Designing a nanobody against a Microbotryum HIT domain protein

This site on a HIT domain-containing protein from Microbotryum poses a mixed chemical problem. An acidic loop lies beside helices that expose hydrophobic side chains among charged ones, and covering a charge costs it its surrounding water.

Target sequence: MASSQNATSSYPKPSPSKPSPSSGHRTSSASSVSGDAGKSSEPDRIEMEEGCTFCEIRDRVQRAARVYEDEHVMAFLDILPIREGHLLVVPKAHYARVSQLPSLLSSHLGSVLPLLSRSLAKALKNPDFNIVSNTGYAQIVHHVHFHIVPAPNLNLNSSSSTNTSTNANRTGWASLVGREELDESEGEALARKIRECVHEELAKEKEGRGKGKGKGISKL

Starting nanobody: QVQLQESGGGLVQSGGSLRLSCAASRNDIIIYSWGWYRQAPGNQRELVASIGRYGVTIYVDSVKGRFTISRDIAENTVYLQMNSLNPEDTAVYYCKGFGPEKGEPYEYWGKGTQVTVSS

Structure prediction before any mutation:
Amino acid sequence: MASSQNATSSYPKPSPSKPSPSSGHRTSSASSVSGDAGKSSEPDRIEMEEGCTFCEIRDRVQRAARVYEDEHVMAFLDILPIREGHLLVVPKAHYARVSQLPSLLSSHLGSVLPLLSRSLAKALKNPDFNIVSNTGYAQIVHHVHFHIVPAPNLNLNSSSSTNTSTNANRTGWASLVGREELDESEGEALARKIRECVHEELAKEKEGRGKGKGKGISKL
Amino acid sequence: QVQLQESGGGLVQSGGSLRLSCAASRNDIIIYSWGWYRQAPGNQRELVASIGRYGVTIYVDSVKGRFTISRDIAENTVYLQMNSLNPEDTAVYYCKGFGPEKGEPYEYWGKGTQVTVSS
């Protein structure tokens, strides 16, 4: 699938070098390791891992402004953000559709979303956001990903230019029209700010768990 | 400097059990998720089991029901209980952790411990 305009405009094309033995290993994904050579008669045009932008980011073939990584999940800034701080939260294993995710991987992804949401809200001083995952409809990169998109700043008596805010909500989640590419330098600075907030949230979690002697189980 | 150190490997008869441990050298760092990997001779290193921040575990199919990953947050330690071992489990086992270093994601790897299952 060539492509999604999103993939071509969101992230630079890799060189056509192919590191054939990749020393990176993919997390074990049944779809990426199954020999589709034989038995599957399904067309694989949208399930192929080769050429997938997010797999290339996982494998360090393509750069990204990264804010989080663990054994199964990575997160980085969208390079065509709807609004400042637009994050993508992505399983390392290649699955094209959310409905195909194994249950335990889905649970792990779900556990990462609140951490990243708190961190992003703190970094931007904006508690409000949407979380969206497109499957098929408006899905440009056919590798599962969750968007975390900060809400527009409704306190707009500022002189910052809001006239360019033909905001993406009017064009819907299906469109890249009107988005500007994230400047690489500004993106890295923002990613660093978010990473610092991720570190702070992880430190709070460790302190709370290390003090687990009858400390108030939160009423929630 | 953070170092991970595995222990508990060795030689065991088929059907036997071993418990691997892996500890970080410091308790003042955050390791927020852990994994065990293994590498048999001539093969690539593969994930065996992982445990995330909230205790969600993921296992490769060949070890489900036989291996159990667990952790002790206060001691910065991860464990792999391996039961019903068979010769195909023979490998060097590595622990891996993710923790921020100065606000960036960072992988930590142990040096590995040999597990040999004799038939």

All structures and binding effects here are model predictions, and experiments might show otherwise. Numbering is sequential along each chain, with no antibody scheme. Each mutant carries replacements in the binder and is compared with the parent sequence, the best design so far.

1. Binder Ile58 rests on target His72 and Leu104, Phe98 on the target's acidic stretch (Glu69, Asp70, Glu71), and Pro105 on target Tyr68. Do isoleucine 58 to leucine, phenylalanine 98 to tyrosine and proline 105 to glutamine leave affinity intact? Prediction: No, affinity drops sharply, and the parent stays. No reliable bound structure emerges, so contacts cannot show which replacement is responsible.

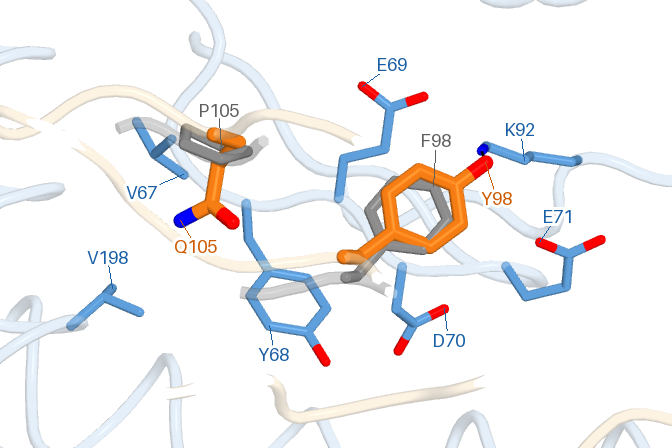
Phenylalanine 98 to tyrosine and proline 105 to glutamine, with old side chains gray, new ones orange, and target residues including Tyr68, Glu71 and Lys92 blue. In every panel, a dashed line is a polar contact in that particular model; the text follows the consensus of the predictions, so the two can differ.

2. Binder Tyr54, in CDR2, lies against target Ser111 and Arg209 and hydrogen-bonds to target Glu205, while Phe98, in CDR3, covers the acidic stretch. Weaker or stronger: the binder with tyrosine 54 to glycine and phenylalanine 98 to tyrosine? Prediction: Much stronger, and this becomes the parent sequence. The binder shifts, and Gly54 only grazes target Arg209. Tyr98 keeps the ring's packing and adds a hydrogen bond to target Lys92. The added hydroxyl, the reduced bulk at 54, or both may account for the gain.

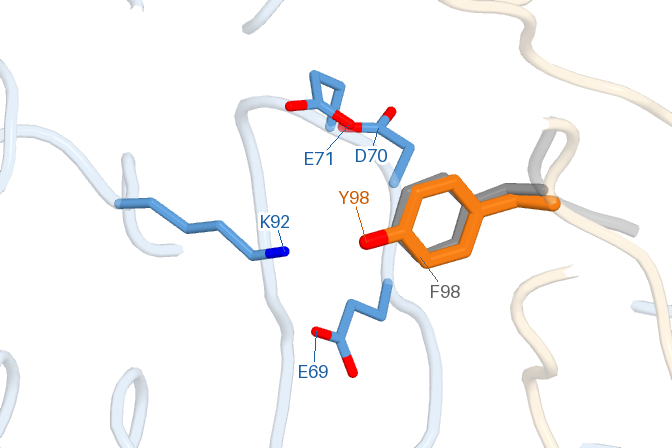
Phenylalanine 98 to tyrosine, with target Glu69, Asp70, Glu71 and Lys92.

3. Binder Tyr59 has no lasting target contact, while Lys96 forms a salt bridge with target Glu71. Do tyrosine 59 to serine and lysine 96 to arginine disrupt association? Prediction: Yes, association is weakened, and neither is kept. Ser59 also lacks a steady partner. Arg96 loses the bridge and sits near the like charge of target Lys92, suggesting that the longer side chain misplaces its positive charge.

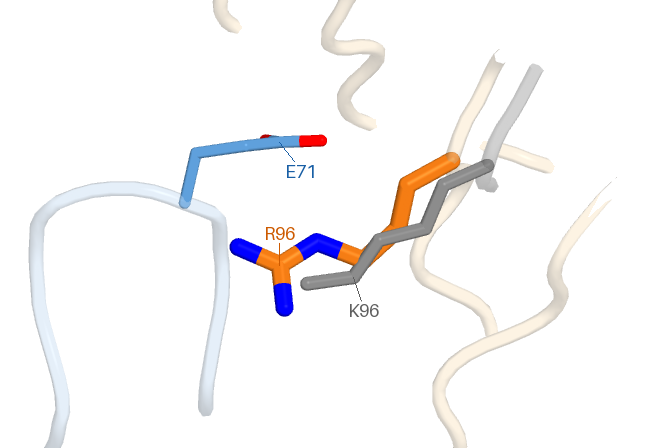
Lysine 96 to arginine, with target Glu71.

4. Binder Tyr32, in CDR1, touches target Tyr68 and Leu202 and hydrogen-bonds to the backbone of target Glu69. Thr57 brushes target Leu104, and Tyr59 has no steady partner. Is the mutant with tyrosine 32 to leucine, threonine 57 to isoleucine and tyrosine 59 to lysine a poorer binder than the parent sequence? Prediction: Yes, far poorer, and it is dropped. No dependable complex is modelled. Losing Tyr32's ring and hydroxyl is a plausible cause, though not an isolated one.

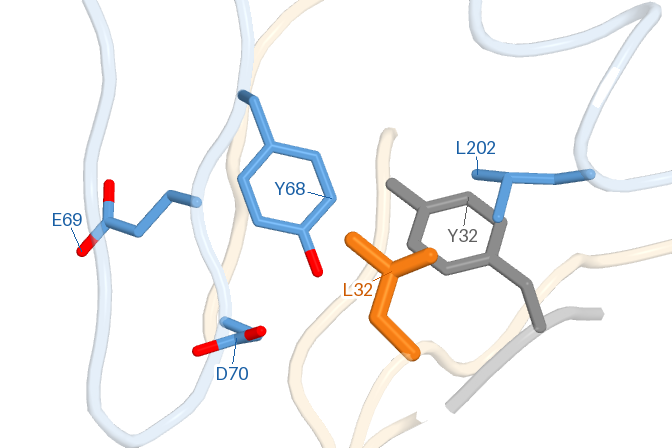
Tyrosine 32 to leucine, with target Tyr68, Glu69, Asp70 and Leu202.

5. Binder Ile30 meets target His199, Leu202 and Ala203, Pro100 meets target His199, and Tyr59 is unengaged. If the binder carried isoleucine 30 to leucine, tyrosine 59 to valine and proline 100 to phenylalanine, would binding get stronger? Prediction: No, it would stay about the same, so the parent stands. Leu30 trades target His199 for Lys206, Val59 stays unengaged, and Phe100 spans target Val198, His199 and Leu202. Losses elsewhere, including binder Val56's packing on target Ser107 and His108, may offset the gains.

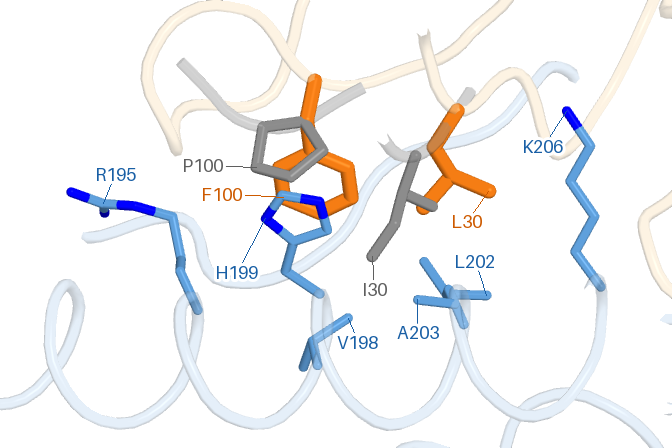
Isoleucine 30 to leucine and proline 100 to phenylalanine, with target Val198, His199, Leu202 and Lys206.

6. Binder Val56 sits on target Leu104, Ser107 and His108, Lys96 pairs with target Glu71, and Tyr98 engages the acidic stretch and target Lys92. With valine 56 to leucine, lysine 96 to serine and tyrosine 98 to leucine, would you call the result a stronger or weaker binder? Prediction: Much weaker, and none is retained. The binder cannot be placed reliably, perhaps because both the charge and the ring facing the acidic stretch are gone.

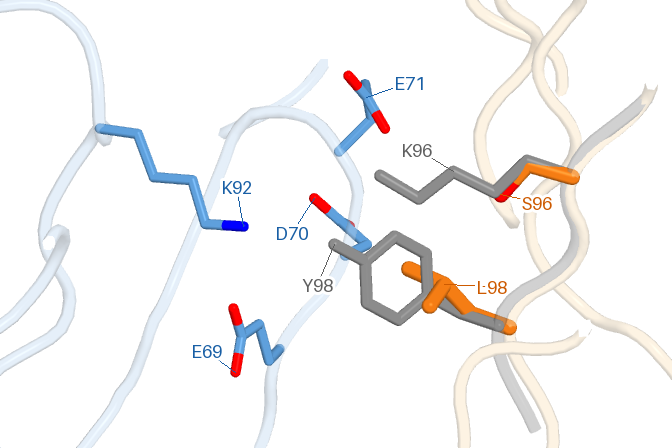
Tyrosine 98 to leucine and lysine 96 to serine, overlaid on the parent's pose, with target Glu69, Asp70, Glu71 and Lys92.

7. Binder Gly54 grazes target Arg209, and Val56 contacts target Leu104, Ser107 and His108. Do glycine 54 to serine and valine 56 to isoleucine leave affinity intact? Prediction: Affinity actually increases, giving a new parent sequence. Ser54 lightly touches target Ser111 and Arg209, Ile56 keeps target Ser107 and His108, and a shift lets binder Asn76 hydrogen-bond to target Lys206. These small differences do not clearly explain the gain.

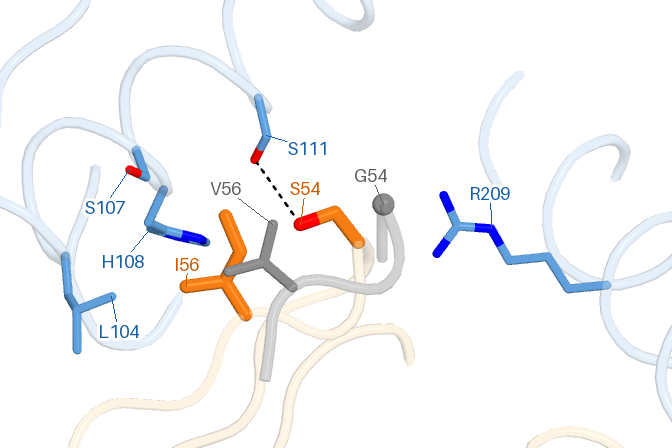
Valine 56 to isoleucine and glycine 54 to serine, with target Ser107, His108, Ser111 and Arg209.

8. Binder Ile29's backbone hydrogen-bonds to target Lys206. Ser50 nestles against target Glu71 and His72, hydrogen-bonding to the latter, and Tyr98 holds the acidic stretch and target Lys92. Weaker or stronger: the binder with isoleucine 29 to threonine, serine 50 to leucine and tyrosine 98 to tryptophan? Prediction: Far weaker, and the parent remains. No trustworthy pose results. Positions 50 and 98 both lose a hydroxyl and grow, which may crowd the target loop.

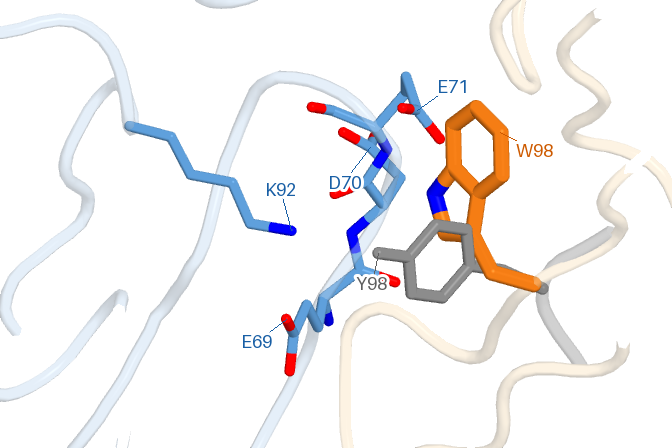
Tyrosine 98 to tryptophan, overlaid on the parent's pose, with target Glu69, Asp70, Glu71 and Lys92.

9. Binder Ser33 skims target Asp70 and Glu71, and Gly103's backbone hydrogen-bonds to target Arg195. Do serine 33 to glutamine and glycine 103 to glutamine disrupt association? Prediction: Yes, severely, and both are discarded. With the bound structure uncertain, one can only guess that glutamine is too long at 33 or that CDR3 needs glycine's flexibility.

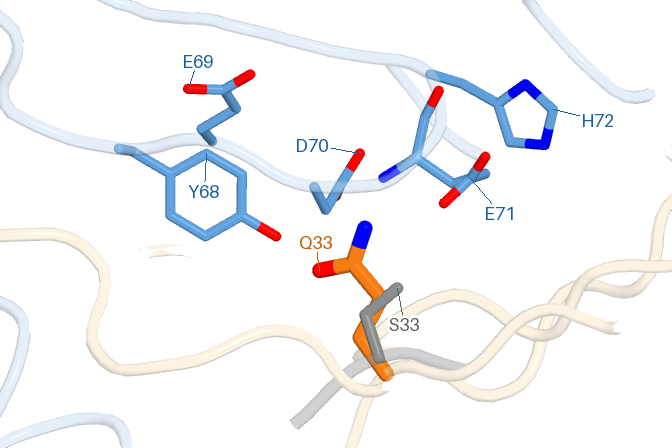
Serine 33 to glutamine, overlaid on the parent's pose, with target Asp70, Glu71 and His72.

10. Binder Gly52 just reaches target His108, and Tyr59 makes no stable contact. Is the mutant with glycine 52 to lysine and tyrosine 59 to lysine a poorer binder than the parent sequence? Prediction: Yes, much poorer, and it is set aside. No convincing complex appears. Lysine may not fit at 52, but Lys59 also occurs in mutant 4 and could share the blame.

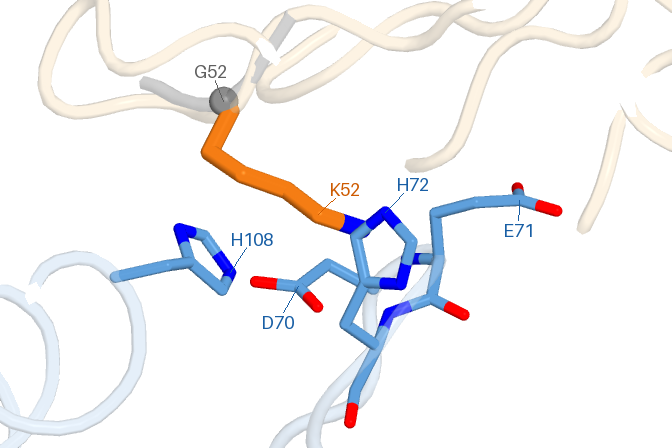
Glycine 52 to lysine, overlaid on the parent's pose, with target His72 and His108.

11. Binder Arg53, in CDR2, has several target partners: Leu115 for packing, Glu205 for a salt bridge, and Ser111 and Arg209 for hydrogen bonds involving backbone. It also lies near positive target Arg118, as binder Glu104 lies near negative target Glu188. If the binder carried arginine 53 to lysine and glutamate 104 to arginine, would binding get stronger? Prediction: No, it would weaken greatly, so the parent stays. Lys53 keeps target Ser111, Leu115 and Glu205, adding Leu202 but losing Arg209. Arg104 pairs with target Glu188 but approaches positive target Arg195. That repulsion, or contacts lost at binder Ile29, Ile30 and Ser50 as the pose moves, may outweigh the new bridge.

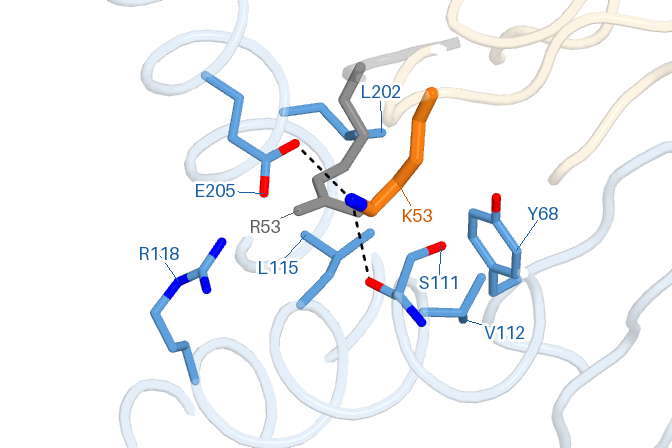
Arginine 53 to lysine, with target Ser111, Leu115, Leu202 and Glu205.

12. Binder Ser33 skims target Asp70 and Glu71, Arg53 engages target Ser111, Leu115, Glu205 and Arg209, and Ile58 covers target His72 and Leu104. With serine 33 to threonine, arginine 53 to lysine and isoleucine 58 to leucine, would you call the result stronger or weaker? Prediction: Far weaker, and nothing carries forward. Thr33 leans on target Asp70, and Leu58 keeps the same partners. Lys53 retains the salt bridge but loses the hydrogen bonds. Both Lys53 mutants fare badly, suggesting that charge alone is insufficient there, although neither isolates it.

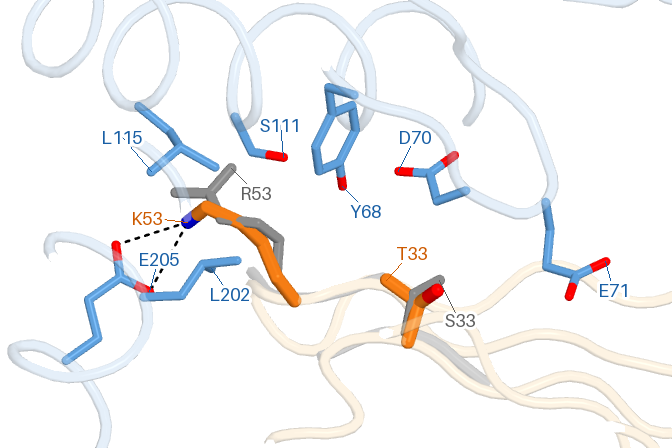
Arginine 53 to lysine and serine 33 to threonine, with target Asp70, Ser111, Leu115 and Glu205.

13. In the binder's CDR3, Pro100 touches target His199, and Pro105 touches target Tyr68 and Arg195. Do proline 100 to isoleucine and proline 105 to isoleucine leave affinity intact? Prediction: Affinity in fact rises, and this becomes the parent sequence. Ile100 adds target Val198, and Ile105 adds target Arg66 and Val67. Binder Lys102's backbone and Glu104 now engage target Arg192, and binder Glu107 forms a salt bridge with target Arg60. Broader packing and a loop freed from proline's constraints probably contribute.

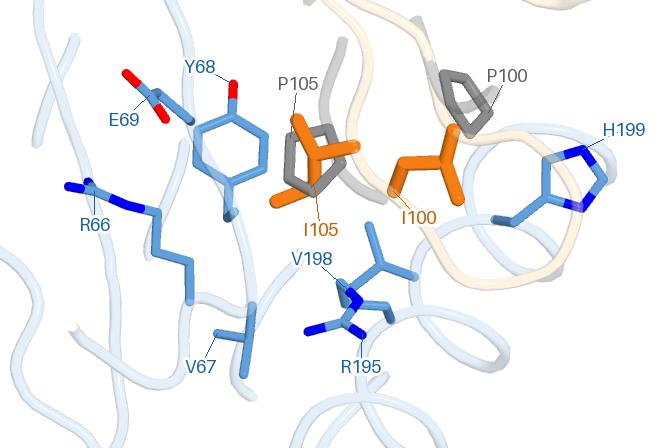
Prolines 100 and 105 to isoleucine, with target Arg66, Val67, Tyr68, Val198 and His199.

14. Binder Trp34 scarcely meets target Glu71, and Lys102's backbone hydrogen-bonds to target Arg192. Weaker or stronger: the binder with tryptophan 34 to lysine and lysine 102 to glutamine? Prediction: Neither, and the parent is retained. Lys34 and Gln102 repeat those contacts, so side-chain identity here seems to matter little to the interface.

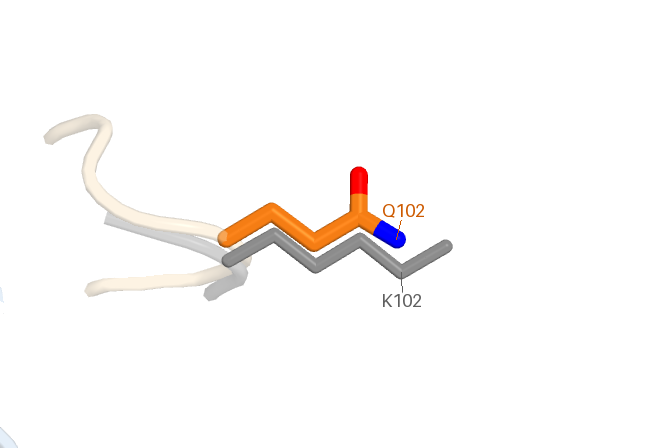
Lysine 102 to glutamine, with the parent overlaid on the mutant's pose and no target residue near enough to draw.

15. Binder Ser50 touches target Glu71 and hydrogen-bonds to target His72, Ile56 lies on target Ser107 and His108, and Gly103's backbone bonds to target Arg195. Do serine 50 to phenylalanine, isoleucine 56 to glutamine and glycine 103 to arginine disrupt association? Prediction: Yes, badly, and all are dropped. The binder finds no well-defined position. Crowding at 50 would echo mutant 8, and Arg103 might repel target Arg195.

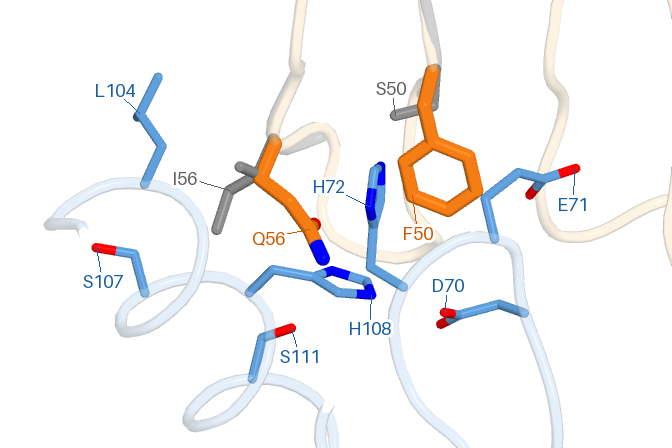
Isoleucine 56 to glutamine and serine 50 to phenylalanine, overlaid on the parent's pose, with target Glu71, His72, Ser107 and His108.

16. Binder Ile29 now only brushes target Lys206, and Gly99 has no steady partner. Arg53 lies against target Leu115, Leu202 and Glu205, near Arg118, keeping its salt bridge and its bond to the target Ser111 backbone. Is the mutant with isoleucine 29 to valine, arginine 53 to phenylalanine and glycine 99 to alanine a poorer binder? Prediction: No, it is a better binder and the new parent sequence. Val29 and Ala99 add no contacts, while Phe53 settles among target Ser111, Val112, Leu115, Leu202 and Glu205. A flat, uncharged ring likely suits this partly hydrophobic patch and avoids repulsion from target Arg118, repaying the lost polar bonds. The other replacements may also help.

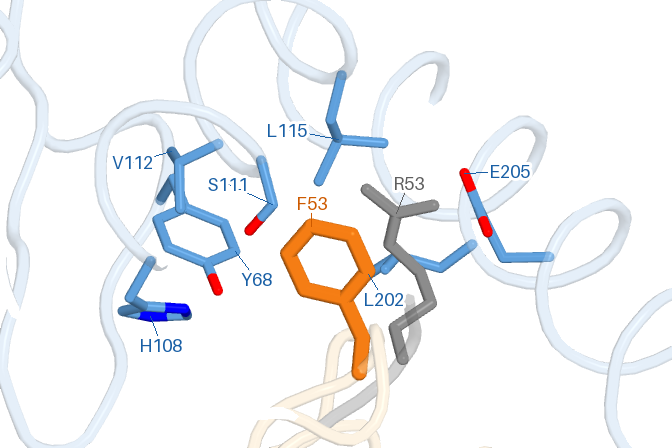
Arginine 53 to phenylalanine, with target Ser111, Val112, Leu115, Leu202 and Glu205.

17. Binder Tyr32 engages target Tyr68, Glu69 and Leu202, Ser33 skims target Asp70 and Glu71, and Ile58 covers target His72 and Leu104. If the binder carried tyrosine 32 to valine, serine 33 to arginine and isoleucine 58 to valine, would binding get stronger? Prediction: No, it would weaken, so the parent stands. Arg33 reaches target Asp70, His72 and His108, but Val32 keeps only target Tyr68 and Val58 only target His72. Binder Phe53 also slips off target Ser111 and Val112. The lost packing probably outweighs arginine's gains.

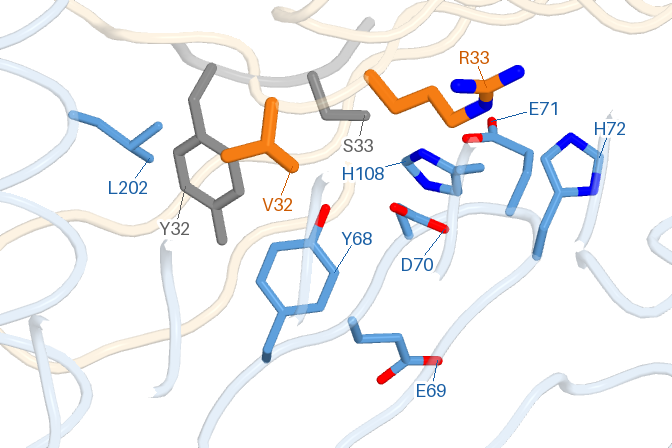
Tyrosine 32 to valine and serine 33 to arginine, with target Tyr68, Asp70, His72 and Leu202.

18. Binder Ile30 rests on target His199, Ala203 and Lys206, and Ser33 grazes target Asp70 and Glu71. With isoleucine 30 to valine and serine 33 to asparagine, would you call the result stronger or weaker? Prediction: Neither; it is comparable, and the parent stays. Val30 adds target Leu202, while Asn33 contacts target Asp70 and hydrogen-bonds to the target Glu71 backbone. The contacts do not explain the lack of gain.

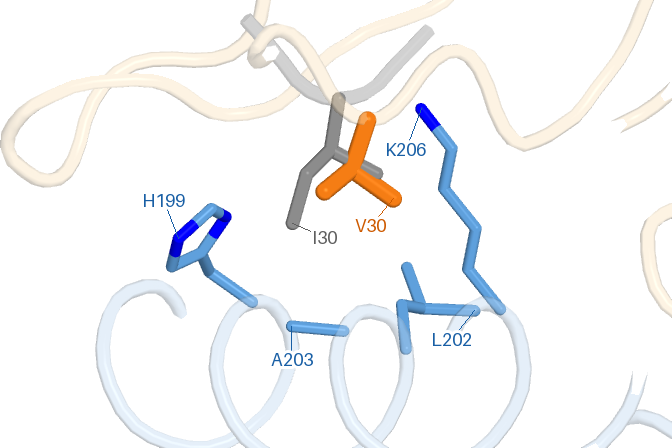
Isoleucine 30 to valine, with target His199, Leu202, Ala203 and Lys206.

The best design is mutant 16, predicted to bind far better than the start, with a confidently modelled interface. It accumulates Val29, Phe53, Ser54, Ile56, Tyr98, Ala99, Ile100 and Ile105.

Final sequence: QVQLQESGGGLVQSGGSLRLSCAASRNDVIIYSWGWYRQAPGNQRELVASIGFSGITIYVDSVKGRFTISRDIAENTVYLQMNSLNPEDTAVYYCKGYAIEKGEIYEYWGKGTQVTVSS

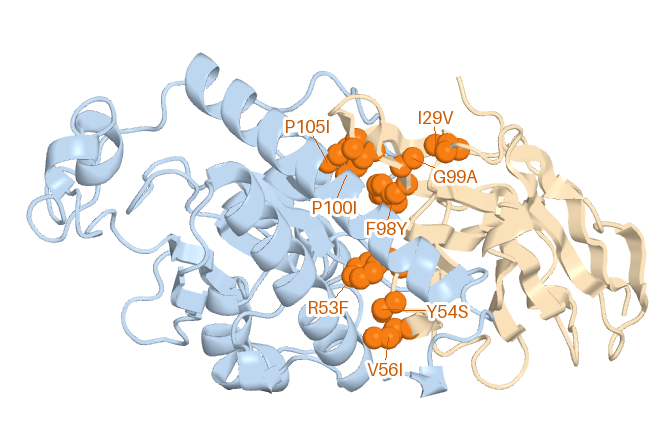
The final complex, with the target pale blue, the binder pale orange and side chains that differ from the start as orange spheres.

Since replacements always come in groups, what this target wants at each position is an inference. Around its acidic loop, the predictions favor well-placed polar groups on the binder: Lys96 and framework Tyr37 for target Glu71, small Ser50 for target His72, and tyrosines at 32 and 98 that both pack and hydrogen-bond. Along the helices, they favor an aromatic ring at binder position 53, a small residue at 54, and branched hydrophobic side chains at 30, 56, 58, 100 and 105. Binder Glu104 and Glu107 complement target arginines.

The predictions argue against enlarging binder positions 50, 52 and 103, putting aliphatic residues at 32 or 98, replacing Lys96, or using lysine at 53.